Student: The target is an NADPH-dependent F420 reductase from an unclassified Bifidobacterium, possibly just one domain of it: MSNMVVLGSGAVGTGICKALRNAGHAVTSINTSTSKENGATAIRQADFVFLAIPLKAALSLQDNWVDALTGKTVIDMTNPLTPDFANLTVGFKDSAGEQVTKALPKAKVVKALNAVLAPNHDLRSFEKGQMFVPVSGEETSAGTVVDLLRSIGFDAQYVGDITCSRYIEPMAEVLIRLAYMQNQGTGIALKLMRA

The starting design is a minibinder of 84 residues: MVELTEEEYKKVIEKMKKVAKNVVLPKEKEKLLDVIENMPKEKNEDGEYVIEADEQEYIVRTLYDAGYGLDSEDFEIAINLLEK

Computed backbone of the complex, before any changes:
Amino acid sequence: MSNMVVLGSGAVGTGICKALRNAGHAVTSINTSTSKENGATAIRQADFVFLAIPLKAALSLQDNWVDALTGKTVIDMTNPLTPDFANLTVGFKDSAGEQVTKALPKAKVVKALNAVLAPNHDLRSFEKGQMFVPVSGEETSAGTVVDLLRSIGFDAQYVGDITCSRYIEPMAEVLIRLAYMQNQGTGIALKLMRA
Amino acid sequence: MVELTEEEYKKVIEKMKKVAKNVVLPKEKEKLLDVIENMPKEKNEDGEYVIEADEQEYIVRTLYDAGYGLDSEDFEIAINLLEK
């Protein structure tokens, strides 16, 4: 049992809240209607903070929430998408994970769950242990995120420091294109096949 | 299956319509508007609106697909009522 804060109440935020609550965690959802003081208090009490908001919003959090994130493990679920979702806005030598890390320099930012399509964060009909979630960030804090996500039922795997977000974010775009541009629907996910 | 009181049903419809106004992907907006139009029109004997399990699953997935990329309390309220 850990105290979780989920920033964002859209499809991604609602999905991860359900997944965390199903796993027995206490979850506080905060968003733009949450008072600045109440949001900061929730963040200070959290063991983990999930950024389930668009990248632009994650890069422009209000100062007292940024301050409250000091020392916190922050799961960056953002993708650097064009407005139509058809392309990434950055890549190769930059990533959303790196930009969030620069915007939150006192937090322990970990890229994870960006390549899970809403509504699949609570696994839906996927078998536990099968949905591959690549994780990047500082090894110790990323390791705690890997452990958390495995306990929920994901196949979470550490892939390297935060610069590995450059590889993880394109994986999300592949799924987005299959789901929406190729009309396969959102009941798809990544699986790491093992011999 | 979900059973919604008249107040809950009106809230779900209100929130789904607000989500529909901001949907990013046009195909997903059309699907959500169609779902809204085809929501149950009649109460059961207990005065509640009933959405059967397969229809509930379709409505919920349609709403999630339409809500992708949005940060909306309206979305959260609608989903929580549909999956209460």

Where does it sit?

Tutor: It spans neighbouring patches. Binder V24, L25, E28 and Y68 meet a largely hydrophobic surface around target F85 and Y180. Binder helix 4 and the loop before it follow target S9, G10 and A11, where a loop runs into a helix, and binder E83 pairs with target K18 and R124. All structures and binding effects here come from modelling and scoring interfaces, not from measurement.

Student: What does L to F at position 25 of the binder do?

Tutor: It is predicted to boost binding, and this variant becomes the working design. The leucine, in a loop, rests against target F85 and Y180. Phenylalanine keeps both and reaches M181, so a larger, aromatic side chain seems to suit this patch, even though some hydrogen bonds elsewhere are lost.

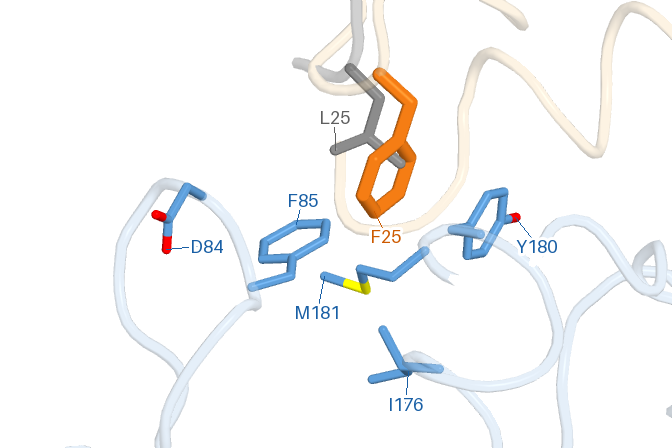
L to F at position 25, with the old side chain gray, the new one orange, and target residues including F85, Y180 and M181 blue. Dashes in these pictures mark polar contacts in a single prediction; a bond that most other predictions lack is treated as absent in the text.

Student: And L to Q at position 70?

Tutor: That variant is far less likely to bind, by the model, so L70 stays. This loop leucine only grazes target G10 and A11, yet with glutamine the binder cannot be placed reliably. Such light contacts do not explain the drop.

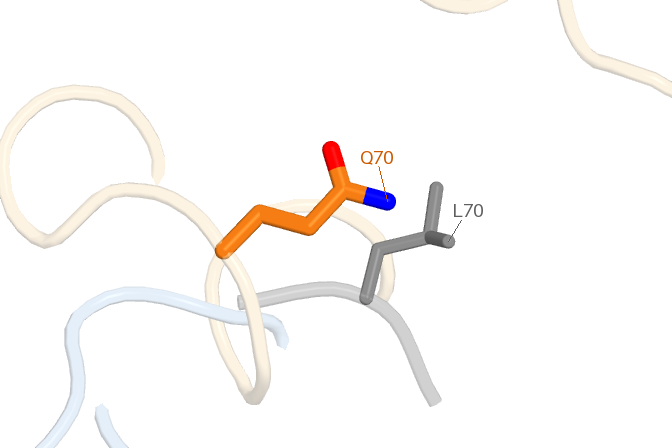
L to Q at position 70, with the variant laid onto the earlier design's pose.

Student: What about E to Y at position 83?

Tutor: Predicted affinity decreases, and E83 is kept. From helix 4, the glutamate forms salt bridges with target K18 and R124, whereas tyrosine merely leans on K18. Losing a negative charge beside those basic residues is the likely cost.

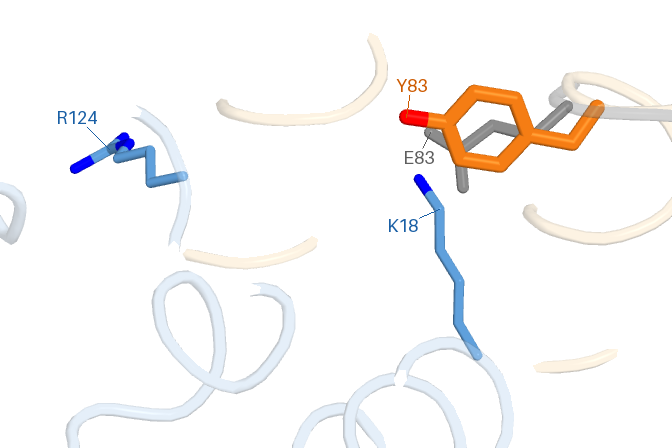
E to Y at position 83, beside target K18 and R124.

Student: How does D to W at position 71 fare?

Tutor: It is expected to help, and W71 joins F25 in the working design. The loop aspartate hydrogen-bonds to the backbone of target S9 and touches P54. Tryptophan instead lies against target L7, G8, I30, N31, T32, I53 and W65. Its broad ring probably fills a partly hydrophobic recess that aspartate cannot reach.

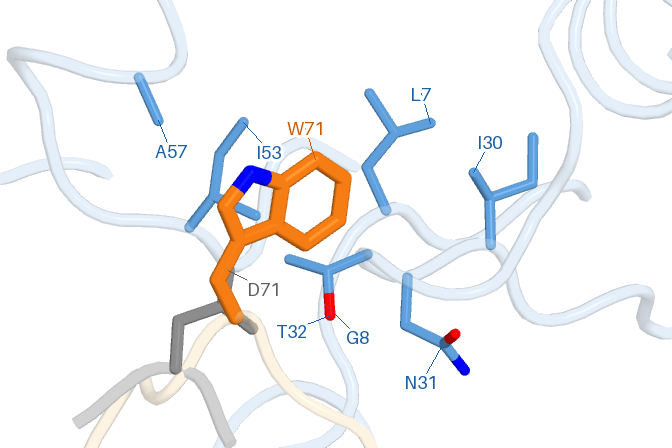
D to W at position 71, among target residues including L7, I30, T32 and I53.

Student: What happens with E to P at position 76?

Tutor: Predicted affinity falls steeply, so E76 remains. This helix 4 glutamate rests on target S9 and hydrogen-bonds to it through both side chain and backbone. Proline still touches S9 but loses those bonds. It has neither a backbone NH nor a polar side chain, which plausibly explains the loss, and it may also strain the helix.

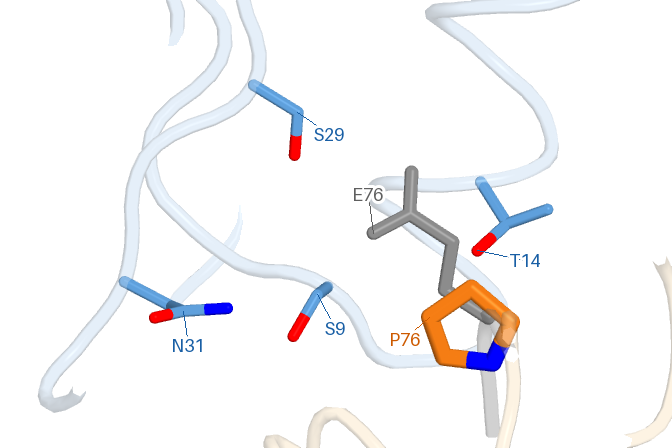
E to P at position 76, near target S9, T14, S29 and N31.

Student: And W to S at position 71?

Tutor: The variant is inferior by the score, and W71 stays. Serine touches only target P54, giving up tryptophan's spread across L7, I30, I53 and their neighbours. That supports the idea that filling this space matters.

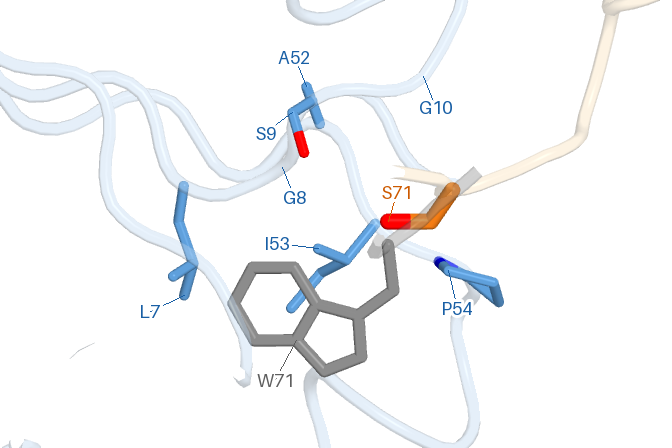
W to S at position 71, with target residues including L7, I53 and P54.

Student: What does F to M at position 25 do?

Tutor: It is predicted to diminish binding, so F25 is retained. In the working design, the ring contacts target F85, I176, Y180 and M181. Methionine keeps all but I176. A flexible chain probably fits these aromatic neighbours less well than a flat ring does.

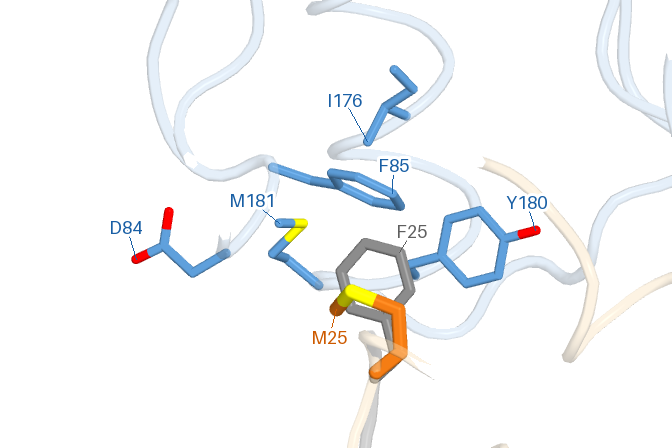
F to M at position 25, beside target F85, I176, Y180 and M181.

Student: How about E to R at position 28?

Tutor: That is expected to hurt badly, and E28 stays. The glutamate, in helix 2, lies against target Y180, while the arginine variant has no dependable placement. The reversed charge or the extra length could be responsible, but the contacts do not settle it.

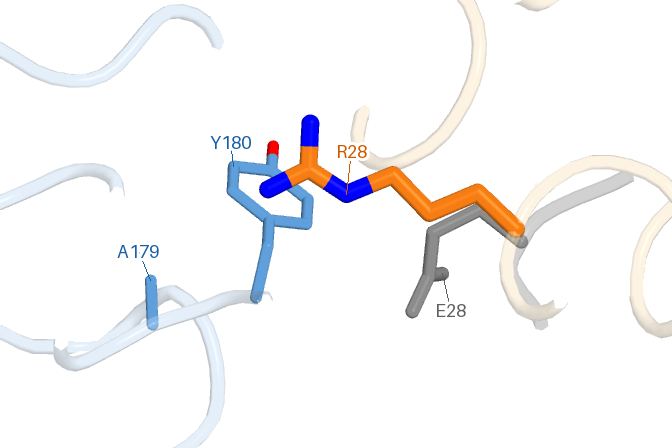
E to R at position 28, overlaid on the earlier design's pose near target A179 and Y180.

Student: What about G to D at position 67?

Tutor: Predicted affinity increases, and D67 enters the working design. The loop glycine makes a backbone-to-backbone hydrogen bond with target A11. Aspartate bonds to that backbone through its side chain and nestles against G10 and A11. Target A11 begins a helix, where exposed NH groups and a partial positive charge often welcome a carboxylate, and that may be the benefit here.

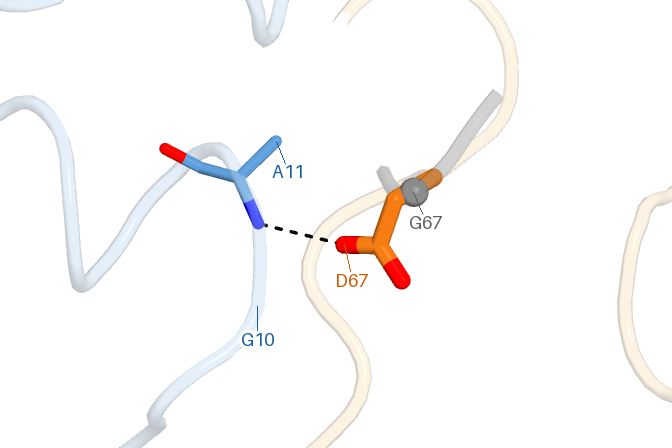
G to D at position 67, beside target G10 and A11.

Student: And D to M at position 67?

Tutor: By the model, binding becomes much less likely, so D67 is kept. No trustworthy arrangement of the complex emerges. Methionine is longer and lacks the carboxylate, so it presumably cannot replace the bond to the backbone of target A11.

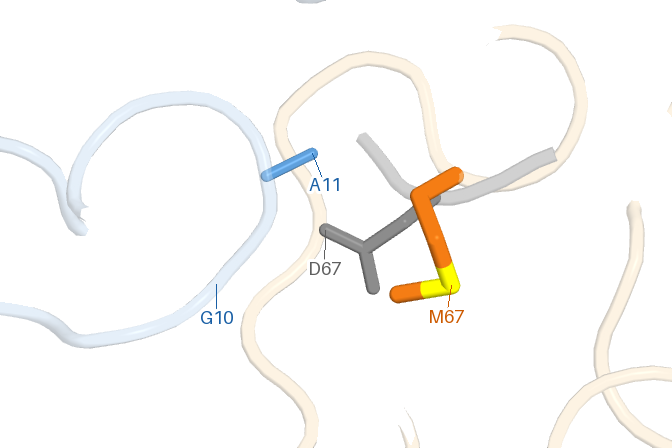
D to M at position 67, with target G10 and A11.

Student: How does E to L at position 76 turn out?

Tutor: It is far inferior by the score, leaving E76 in place. Glutamate hydrogen-bonds to target S9, while the leucine variant's position on the target is uncertain. Leucine suits helices well, so losing the polar side chain is a more plausible common cause for this and the proline result than helix strain alone.

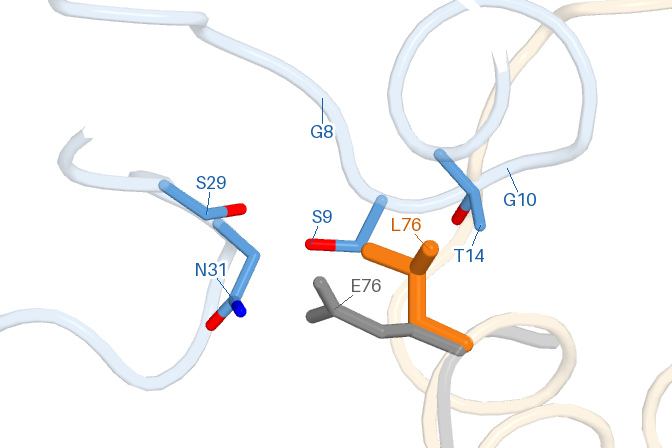
E to L at position 76, laid onto the earlier design's pose near target S9, T14 and N31.

Student: What happens with D to K at position 67?

Tutor: It is predicted to diminish binding sharply, and D67 stays. The model finds no convincing way to seat this variant. I would infer that a long, positive side chain is a poor match for the helix start at target A11, where aspartate accepts a hydrogen bond.

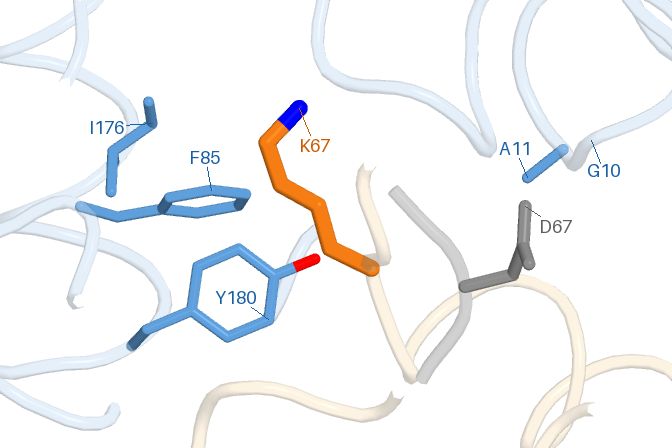
D to K at position 67, with target G10, A11, F85, I176 and Y180.

Student: And W to L at position 71?

Tutor: This substitution is expected to hurt, so W71 remains. Leucine keeps target T32 and I53 and picks up P54 and A57, but loses G8, N31 and W65. Being hydrophobic is apparently not enough without the reach and flat face of tryptophan.

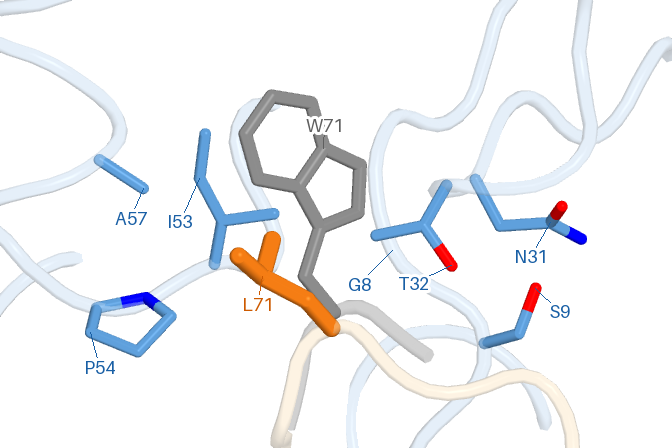
W to L at position 71, among target residues including N31, T32, I53 and P54.

Student: What about D to Q at position 67?

Tutor: Predicted affinity decreases, and the working design keeps D67. Glutamine also touches target G10 and A11 and bonds to the A11 backbone, so the contacts alone do not explain the difference. Retaining that bond may be why it costs less than methionine or lysine, while aspartate's charge and shorter length may give it the edge.

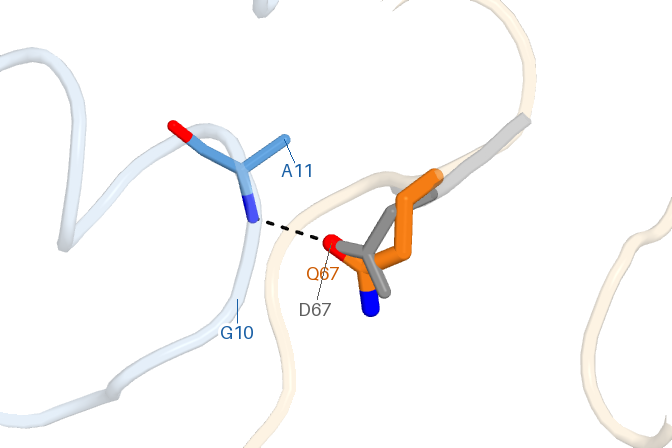
D to Q at position 67, next to target G10 and A11.

Student: What does L to Q at position 70 do in the present working design?

Tutor: Here it is predicted to boost binding, and Q70 is carried forward. Leucine's backbone hydrogen-bonds with that of target G10, and glutamine's bonds with those of S9 and A52 as well. Binder Y68 also gains a backbone bond with target A11, though binder D67 loses touch with G10. These are main-chain gains, which suggests that the loop settles differently.

The same substitution is strongly disfavored before W71 and D67 are present. They may hold the loop where glutamine can help, but no variant separates their roles in this.

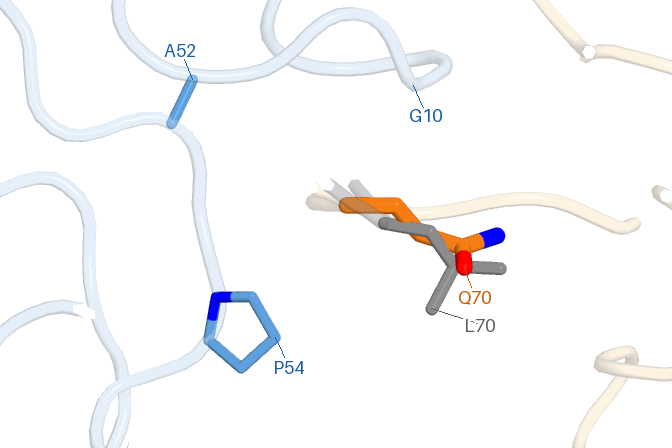
L to Q at position 70, near target G10, A52 and P54.

Student: How about F to Y at position 75?

Tutor: The variant is much less likely to bind, by the model, so F75 stays. Either ring reaches from helix 4 to target G10, A11 and T14. The losses are elsewhere: binder F25 leaves target I176, binder Y64 loses its hydrogen bond to target K18, and binder D65 no longer rests against target T186. The added hydroxyl may fit poorly and nudge the binder, though the local contacts do not show it.

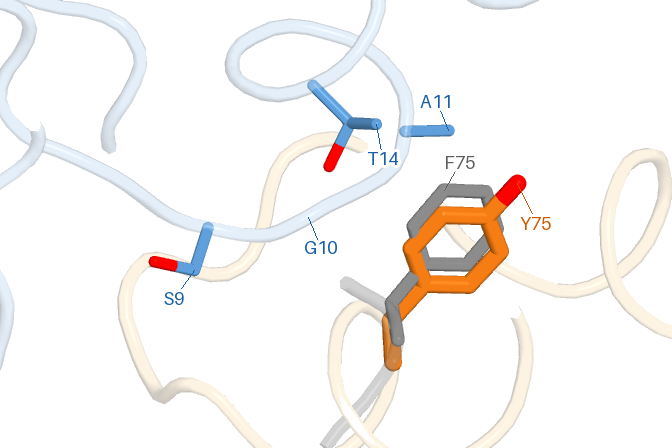
F to Y at position 75, beside target S9, G10, A11 and T14.

Student: And E to K at position 76?

Tutor: Predicted affinity decreases greatly, and E76 is retained. Lysine only brushes target S9, without glutamate's hydrogen bonds, and binder Y68 loses its backbone bond with target V12. Together with proline and leucine, this suggests a need for an acidic or hydrogen-bond-accepting side chain.

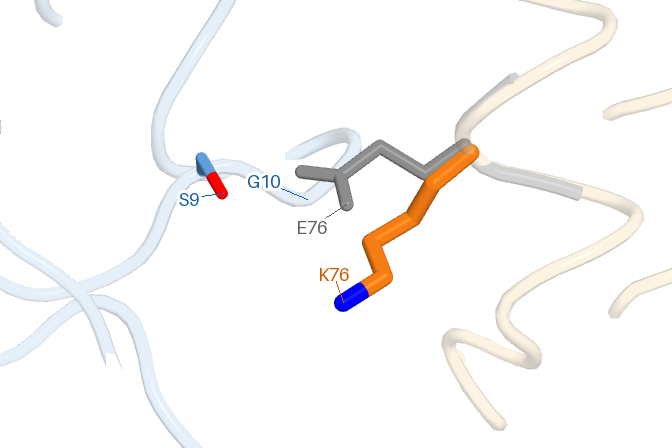
E to K at position 76, with the old binder laid onto the new pose near target S9 and G10.

Student: What does E to Q at position 73 do?

Tutor: Predicted binding is essentially unchanged, so E73 stays. At this helix 4 position, both residues touch target N31 and hydrogen-bond to S33, and glutamine adds contact with S9. The charge seems dispensable, since an amide can supply the bond.

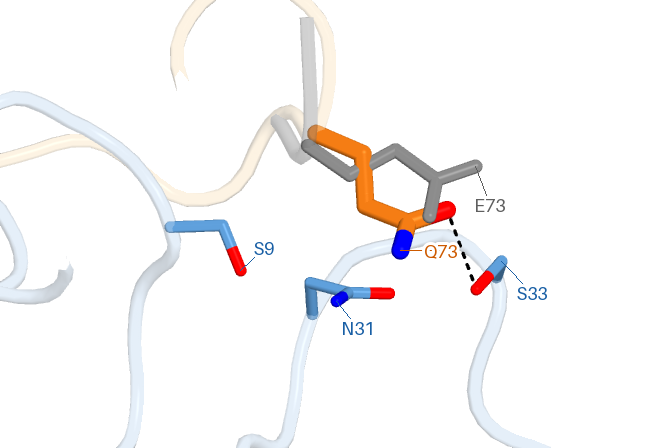
E to Q at position 73, near target S9, N31 and S33.

Student: Which design is best overall?

Tutor: It combines L to F at position 25, G to D at position 67, L to Q at position 70 and D to W at position 71. It is far superior to the start by the score, and its interface is modelled with confidence.

Its sequence is: MVELTEEEYKKVIEKMKKVAKNVVFPKEKEKLLDVIENMPKEKNEDGEYVIEADEQEYIVRTLYDADYGQWSEDFEIAINLLEK

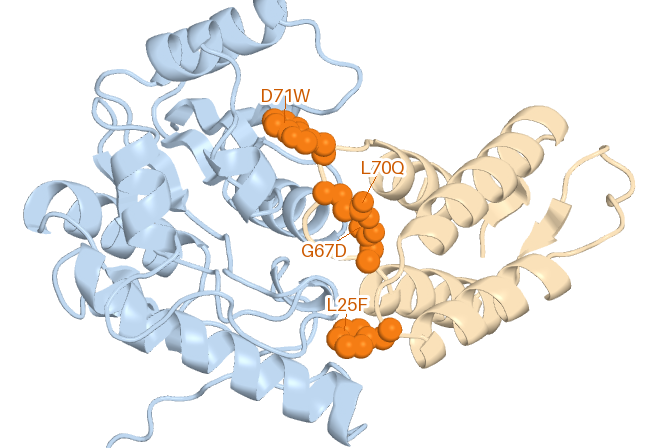
The whole final complex, with the target pale blue, the binder pale orange, and side chains that differ from the start as orange spheres.

Student: So what does this target want from a binder?

Tutor: The predictions favor aromatic anchors: phenylalanine at binder position 25 against target F85, I176, Y180 and M181, and tryptophan at 71 among target L7, I30, I53 and W65. They also favor a loop that hydrogen-bonds along the target backbone from S9 to V12, using the side chain of binder D67 and the main chain of Y68 and Q70. That glutamine is favored only in the design already carrying D67 and W71.

In binder helix 4, they favor phenylalanine at 75, glutamate at 76 for target S9, and glutamate at 83 for target K18, while 73 accepts glutamate or glutamine. They argue against smaller or non-aromatic anchors, long neutral or positive side chains at 67, arginine at 28, tyrosine at 75 or 83, and proline, leucine or lysine at 76.